# Fitting a helical minibinder to ribosomal protein uS17

The target is uS17, a protein of the bacterial small ribosomal subunit. Its binding site poses a mixed chemical problem: valine, isoleucine and tyrosine lie on β-strands among lysines and arginines. A partner must cover the nonpolar groups while leaving nearby charges and backbone groups hydrogen-bonded, either to itself or to water. All structures and binding effects described here are predicted by computation, not measured in a laboratory.

Target sequence: MERVVNKQIRQGVVISAKMNKTRVVVGQMVTHHRLYGKTIRRHKKYYVHDEKNISQVGDYVEIVSSRPLSRLKRWQLRKVIKKGNI

Starting binder, 93 residues: SDEQIFYAILGGIYSLIEDRREDLVRAAIRAARSRDARRMVRLALRWAKLPGDEGQEEFDETMRLFPRLSQGDKRFILAFLRRANAQVEAENQ

Here is the predicted structure of the unmutated complex.
């Protein structure tokens, strides 16, 4: 019996912090495509809940999937990995 | 770092789209002096307007073009976008 845990973790850069407790993050997934033998980069925009407003534009962050907090917010800020100065 | 500038440019464009000021991004395109700079901003604009996980090709080409830009082009684009965003923020207060 497989345990159903739908927690997904992504990393990305905060590109918008205009809304209280909400951030837009550009995440990058890196996969190796065996047919091409190349690294494949995929990018996605995430709407991320930042309860304490601790992240700012330019920060490199780790985000985790969650139940929908609003129509678009399905991710929560887990931590700021690296502060950005932009 | 160049990576920080890259994401600051993307964020600056995205912020103007959030404020419905695509016109200011297009002004940045017109003001940019090199072909690669204009193309890079145009592609980033298209990417910013697309939903969530769309625009992979636009993003990838933007990322490919960015290191080819001169430092002058990179700084010009960023400064332009920062001024535009500051103007819009002042208008919205």
């Amino acid at each position: 019996m497989e345990r159903v845990v739908n927690k997904q973790i992504r990393q990305g850069v905060v590109i918008s912090a205009k809304m209280n407790k909400t951030r837009v993050v550009v995440g990058q997934m890196v996969t190796h495509h065996r047919l091409y033998g190349k690294t494949i980069r995929r990018h996605k925009k995430y709407y991320v809940h930042d309860e304490k407003n601790i992240s700012q534009v330019g920060d490199y962050v780790e985000i985790v999937s969650s139940r929908p907090l609003s129509r678009l917010k399905r991710w929560q800020l887990r931590k700021v990995i690296k502060k950005g100065n932009i | 770092s160049d990576e920080q500038i890259f994401y600051a440019i993307l964020g600056g464009i995205y912020s103007l789209i959030e404020d419905r000021r695509e016109d200011l991004v297009r002004a940045a395109i017109r003001a940019a002096r090199s072909r690669d700079a204009r193309r890079m901003v145009r592609l980033a604009l298209r990417w910013a307007k697309l939903p969530g996980d769309e625009g992979q090709e636009e993003f990838d080409e933007t990322m490919r073009l960015f290191p080819r830009l001169s430092q002058g082009d990179k700084r010009f684009i960023l400064a332009f976008l920062r001024r535009a965003n500051a103007q819009v923020e002042a208008e919205n207060q």

The binder's first helix lies along the target's V13, I15, S16 and K18. Its third helix and the following loop meet the target's K45, and its fourth helix reaches the target's R42 and H43. Each mutant is made from the running best, initially this starting design, and compared with it. Mutations always refer to the binder.

## 1. S15V and E18Y

With S15V and E18Y in helix 1, predicted affinity is lower. The binder's serine hydrogen-bonds to the target's K18, and its glutamate to the target's S16. Valine and tyrosine both lean against that lysine, with tyrosine also reaching the target's M19, but the hydrogen bonds disappear. Nonpolar contact seems a poor substitute on this polar patch.

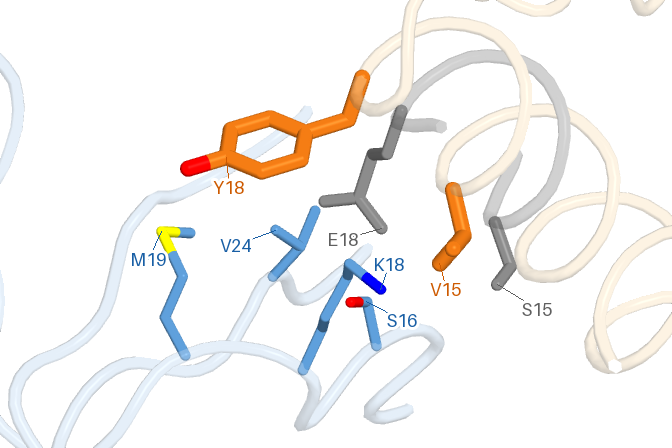
E18Y and S15V beside the target's S16, K18, M19 and V24, with old side chains gray, new ones orange and target residues blue. Dashes in these pictures mark polar contacts in a single prediction; the text goes by what most predictions agree on, which may be fewer bonds.

## 2. S15E and Q56S

The pair S15E and Q56S is predicted to be tolerated, with no gain to displace the running best. Glutamate gives up serine's hydrogen bonds to the target's K18 but forms one to the target's S16. In helix 4, serine loses glutamine's packing yet still bonds to the backbone of the target's H43. Both positions retain a polar anchor, which may explain the even result.

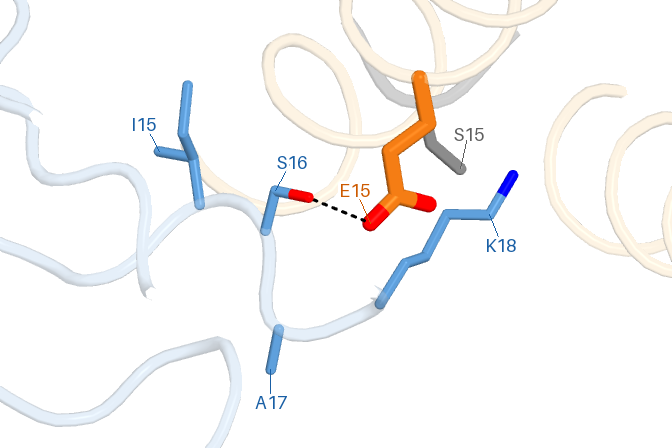
S15E with the target's I15, S16, A17 and K18.

## 3. E18D and R82V

For E18D with R82V, the predicted effect is strongly negative. Originally the binder's E18 hydrogen-bonds to the target's S16, and R82, in helix 5, to the backbone of the target's I86. Aspartate has a shorter reach and valine has no side-chain donor, so either bond could suffer. The mutant cannot be placed reliably on the target, however, and its contacts are unknown.

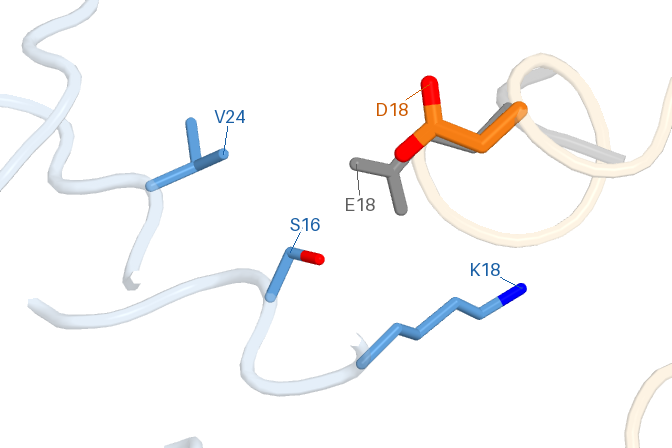
E18D, laid onto the earlier design's pose, near the target's S16, K18 and V24.

## 4. Y7I and R82L

Y7I and R82L together are predicted to be severely damaging. In helix 1, isoleucine still touches the target's V13, as tyrosine does, while leucine abandons arginine's hydrogen bond to the backbone of the target's I86. Losing that bond or the broad aromatic ring could be responsible; this mutant cannot separate the two.

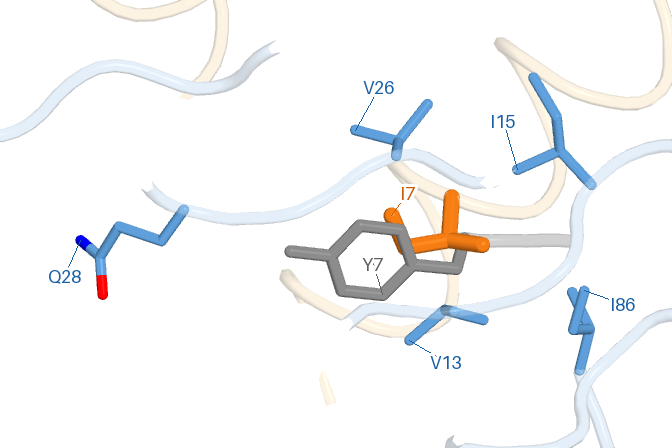
Y7I among the target's V13, I15, V26, Q28 and I86.

## 5. G52W and Q56W

Introducing G52W and Q56W makes predicted affinity much lower. The loop tryptophan keeps glycine's backbone hydrogen bond with the target's K45 and adds contact with the target's K44 and L72. The helix 4 tryptophan remains against the target's R42 but loses glutamine's packing and hydrogen bond at the target's H43. The added bulk may fit poorly along this strand.

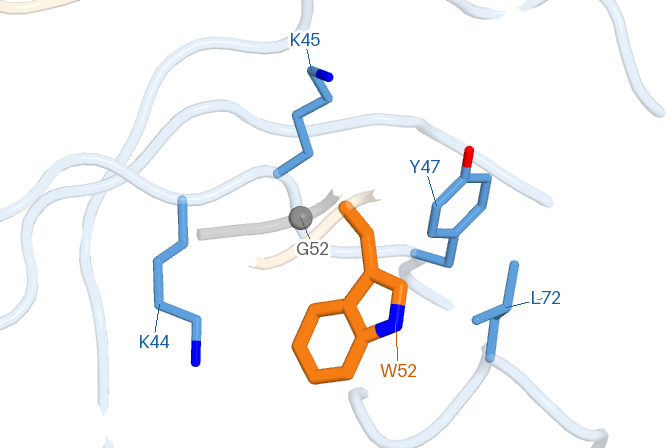
G52W with the target's K44, K45, Y47 and L72.

## 6. S15E and F59G

When S15E is paired with F59G, the predicted effect is negative. Glutamate now rests on the target's K18 without hydrogen bonding, and glycine removes the ring that covers the target's V26 and H43. The binder's Y14 also loses its bond to the target's Y47. Since S15E is tolerated in mutant 2, suspicion falls on F59G, which both strips away nonpolar surface and is likely to loosen helix 4.

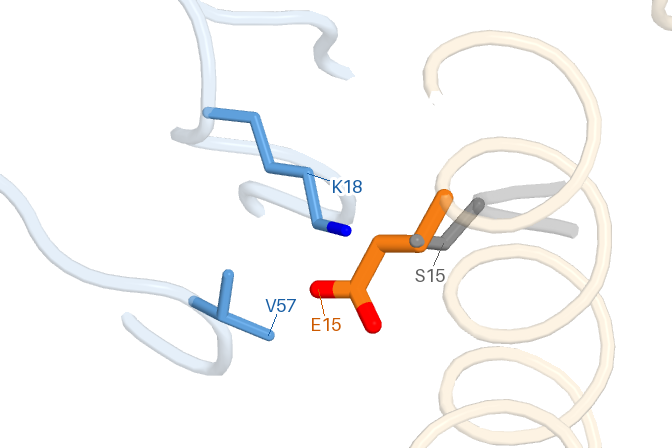
S15E with the target's K18 and V57.

## 7. Q4Y and G11F

Q4Y and G11F, both in helix 1, are predicted to be damaging. Tyrosine takes over glutamine's contact with the target's I86. Glycine only grazes the target's I15, whereas phenylalanine extends to the target's V57 and I86, and the binder's A8 loses touch with I86. The rings may crowd the helix, though neither is tested alone.

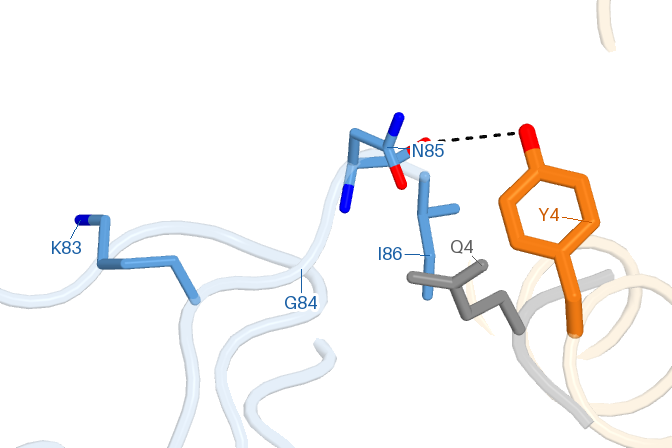
Q4Y beside the target's K83, G84, N85 and I86.

## 8. V41L and G52P

V41L with G52P is predicted to be advantageous, and this mutant becomes the running best. Position 41, in helix 3, makes no persistent target contact with either side chain. Proline, lacking an amide hydrogen, gives up glycine's backbone bond with the target's K45 and instead nestles against the target's K45 and Y47. Its ring may also stiffen the loop, while leucine could help within the binder's own fold. Both are carried forward.

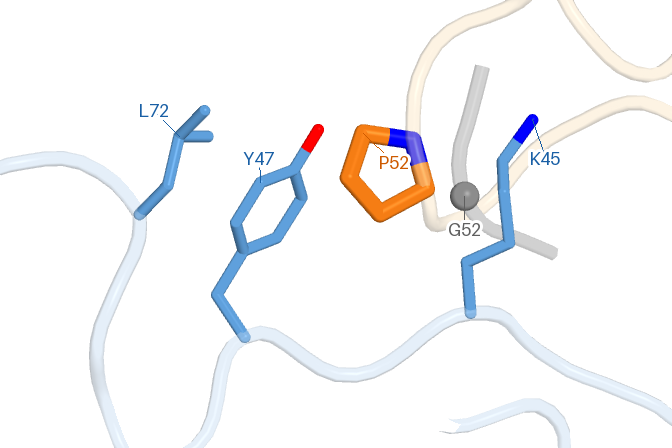
G52P with the target's K45, Y47 and L72.

## 9. Y7F and E18V

Predicted affinity is far lower with Y7F and E18V. Phenylalanine preserves tyrosine's contacts with the target's V13 and V26 and adds the target's I15. Valine still touches the target's K18 but cannot reproduce glutamate's hydrogen bond to the target's S16, and the binder's S15 loses its backbone bond to that lysine. The disrupted polar network is the likelier cause.

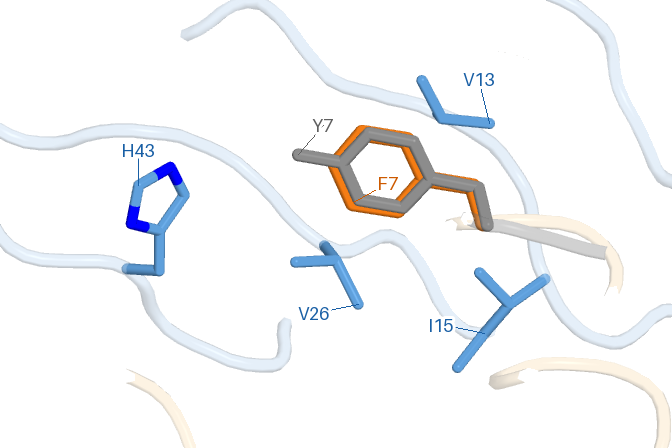
Y7F among the target's V13, I15, V26 and H43.

## 10. G11A and D60S

The predicted effect of G11A and D60S is positive, and both mutations pass into the running best. Alanine's methyl group settles on the target's I15, which glycine scarcely reaches. In helix 4, serine gives up aspartate's marginal contact with the target's H43. The binder's A48 also gains a backbone hydrogen bond to the target's K45. Alanine plausibly fills a small gap and steadies the helix, but its share of the gain is not isolated.

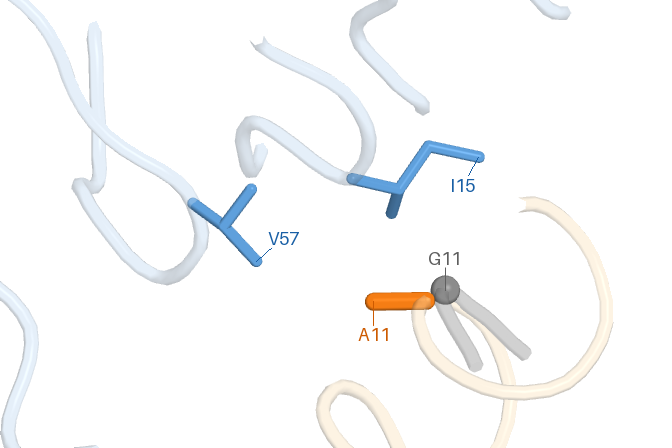
G11A beside the target's I15 and V57.

## 11. A11Y and E18D

Combining A11Y with E18D is predicted to be highly damaging. The mutations replace the methyl group on the target's I15 with a large ring and shorten the acid that bonds to the target's S16. No trustworthy arrangement of the complex emerges, so the new contacts cannot be read. Mutant 3 shares E18D and this uncertainty, which casts doubt on aspartate without proving it responsible.

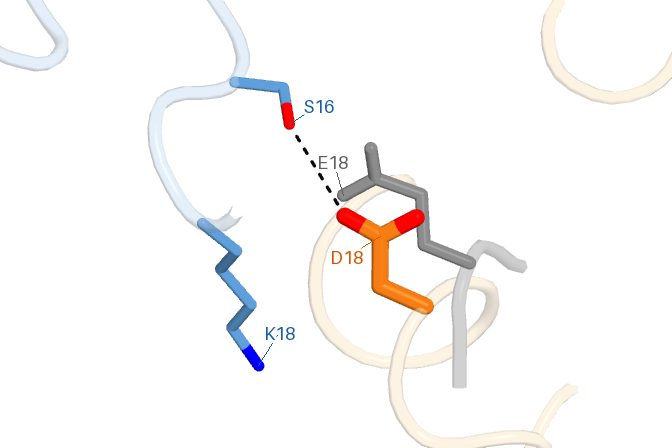
E18D near the target's S16 and K18.

## 12. S15P and D19Y

S15P and D19Y yield a lower predicted affinity. Both original residues hold the target's K18, serine through hydrogen bonds and aspartate through a salt bridge. Proline only brushes the target's I15 and S16, and tyrosine lies against the lysine without balancing its charge. The loss of these polar partners probably matters, and proline may also distort helix 1.

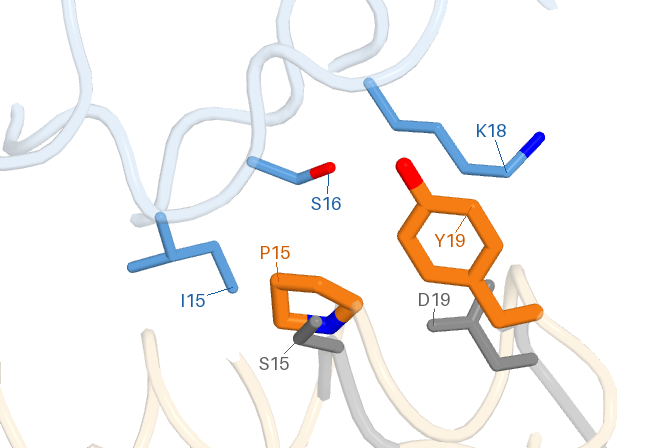
S15P and D19Y with the target's I15, S16 and K18.

## 13. A11I and P52Q

A11I and P52Q leave predicted affinity about the same, so the running best stands. Isoleucine keeps alanine's contact with the target's I15 and extends to the target's V57 and I86. Glutamine covers the target's K45 and Y47 as proline does. Meanwhile the binder's Y7 leaves the target's V26, and its Y14 loses the bond to the target's Y47, so gains and losses may cancel.

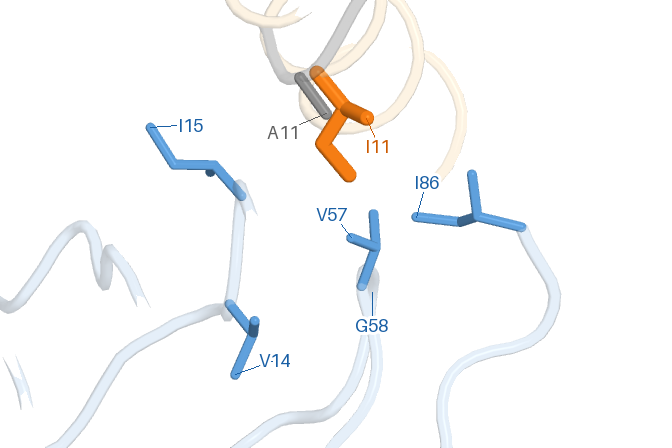
A11I among the target's V14, I15, V57, G58 and I86.

## 14. E18W and W47D

With E18W and W47D, the predicted effect is sharply negative. The new tryptophan touches the target's K18 and M19 but forfeits glutamate's bond to the target's S16. In helix 3, aspartate forms a salt bridge with the target's K45, replacing a tryptophan that spans the target's I15, V26 and K45 and makes a backbone hydrogen bond to that lysine. An ion pair apparently cannot repay the combined losses.

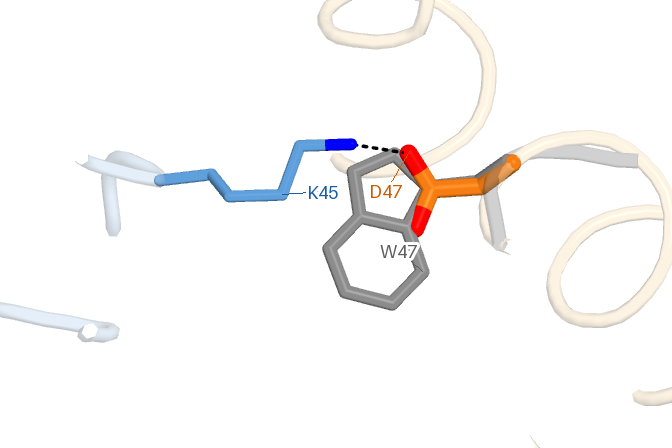
W47D at the target's K45, with the old binder laid onto the new pose.

## 15. E18R and A48E

The mutations E18R and A48E are predicted to be damaging. Glutamate at 48 preserves alanine's backbone bond to the target's K45. Arginine loses the bond to the target's S16 and brings a positive charge beside the target's K18, where repulsion is plausible. The binder's Y14 and S15 each lose hydrogen bonding too, suggesting that the disturbance spreads along helix 1.

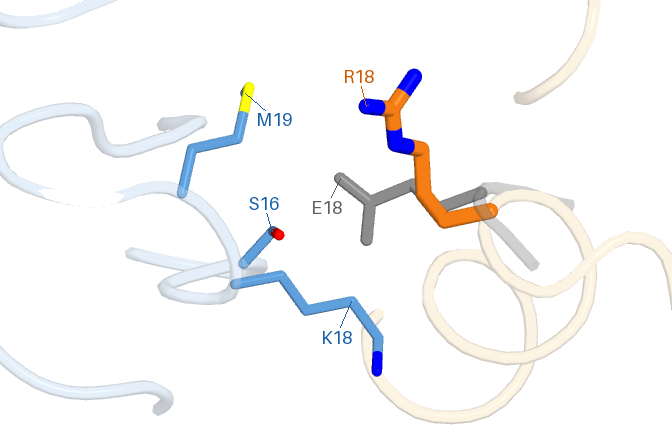
E18R beside the target's S16, K18 and M19.

## 16. Q4S and Q56N

Q4S with Q56N is predicted to be neutral and is not carried forward. Position 4 stays peripheral, glancing off the target's N85 as glutamine and the target's I86 as serine. Asparagine retains both the contact with the target's R42 and the hydrogen bond to the backbone of the target's H43. The shorter amide seems able to do the same job.

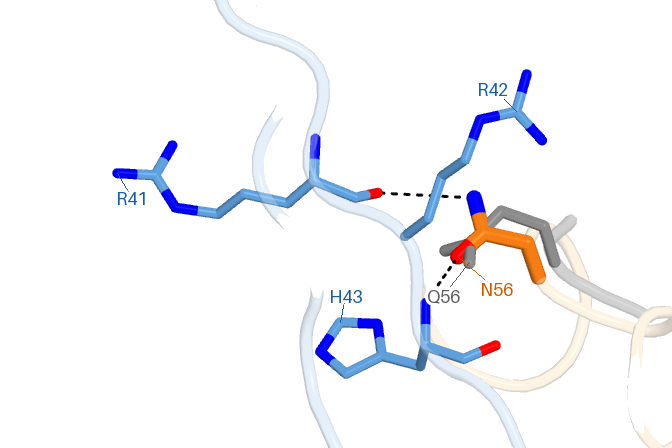
Q56N with the target's R41, R42 and H43.

## 17. A11Q and L50W

For A11Q and L50W, predicted affinity falls steeply. Glutamine keeps alanine's contact with the target's I15 and adds the target's V57, while the loop tryptophan retains leucine's backbone bond to the target's K45. These contacts do not explain the fall. Burying a polar amide among nonpolar groups, or straining the loop with a large ring, are possible causes.

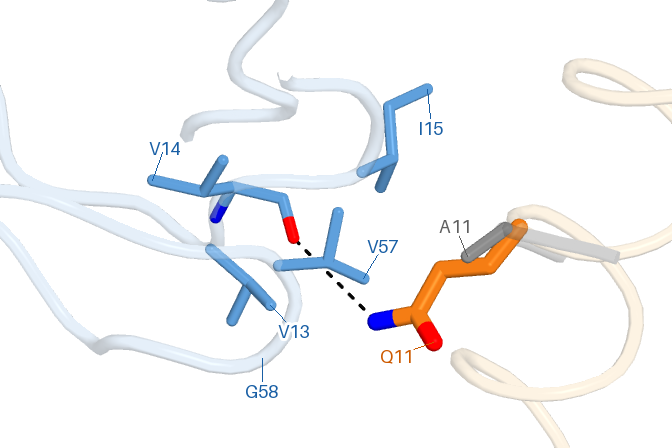
A11Q among the target's V13, V14, I15, V57 and G58.

## 18. A11G and Y14N

A11G and Y14N have a large negative predicted effect. Glycine withdraws the methyl group from the target's I15. The binder's tyrosine covers the target's I15, S16 and V24 and hydrogen-bonds to the target's Y47, whereas asparagine engages only the target's K45. Neighboring hydrogen bonds rearrange, and the binder's W47 also leaves the target's I15. Uncovering this nonpolar patch is probably costly.

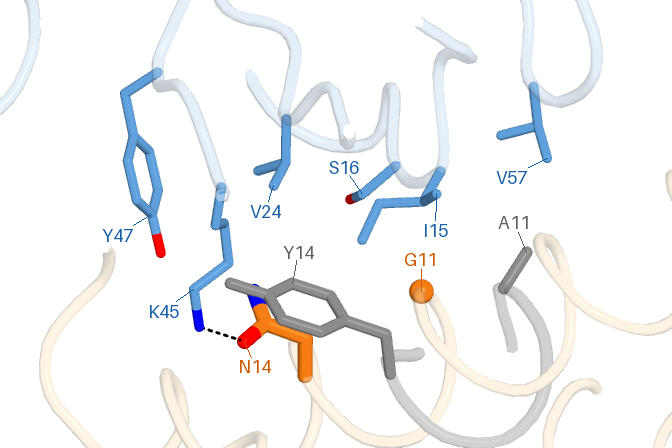
Y14N and A11G with the target's I15, S16, V24, K45, Y47 and V57.

## 19. Y14W and Q56E

Y14W and Q56E are predicted to be tolerated, leaving the running best unchanged. Tryptophan loses tyrosine's hydrogen bond but still covers the target's I15 and V24, and also touches the target's K45. Glutamate exchanges the bond to the backbone of the target's H43 for a salt bridge with the target's R42. Set beside mutant 18, this suggests that aromatic surface matters more at position 14 than the hydroxyl does.

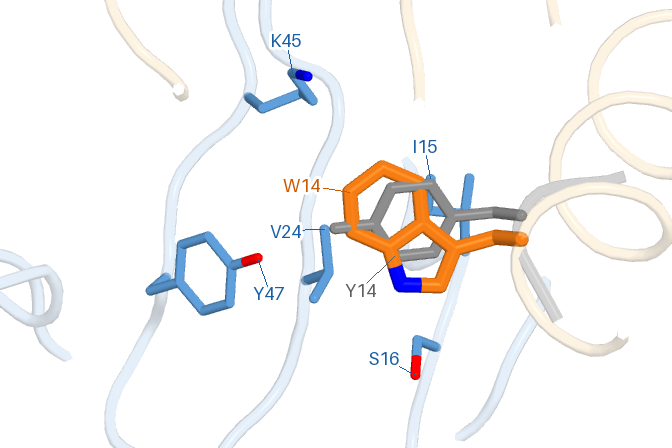
Y14W with the target's I15, S16, V24, K45 and Y47.

## The resulting design

The best design overall is mutant 10, which carries G11A, V41L, G52P and D60S. Its predicted affinity is much higher than that of the starting binder, and its interface is modelled with confidence.

Final sequence: SDEQIFYAILAGIYSLIEDRREDLVRAAIRAARSRDARRMLRLALRWAKLPPDEGQEEFSETMRLFPRLSQGDKRFILAFLRRANAQVEAENQ

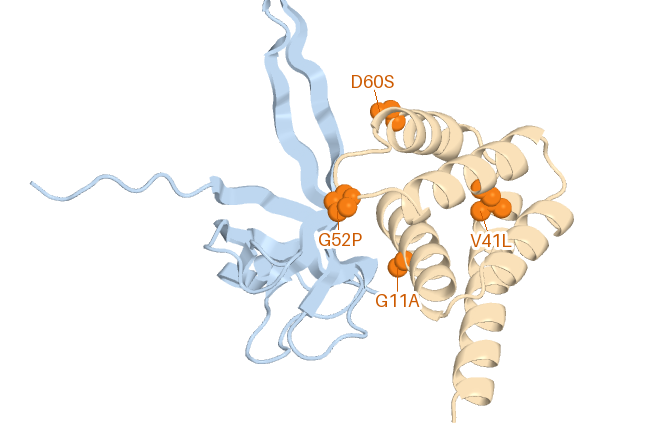
The whole final complex, with the target pale blue, the binder pale orange and side chains that differ from the start shown as orange spheres.

## What this target wants

The predictions favor aromatic cover for the target's nonpolar patch of V13, I15, V24 and V26, supplied by the binder's Y7, Y14, W47 and F59. Tryptophan can also serve at 14. Binder position 11 suits a compact nonpolar residue, alanine or perhaps isoleucine; mutants with an aromatic ring or glutamine there fare worse.

Around the target's S16 and K18, the predictions favor the polar set of binder residues S15, E18 and D19. Every mutant that replaces E18 has lower predicted affinity, although each carries a second mutation. Along the target's strand from R42 to Y47, they favor backbone hydrogen bonds from binder positions 47, 48 and 50, proline or possibly glutamine at 52, and a polar residue at 56.

The changes to avoid, on these predictions, are shrinking the central aromatic residues, trading the polar partners of the target's S16 and K18 for nonpolar contact, and adding tryptophans in the loop or at binder position 56. The binder's R82 is also worth keeping, since both mutants that replace it fare much worse.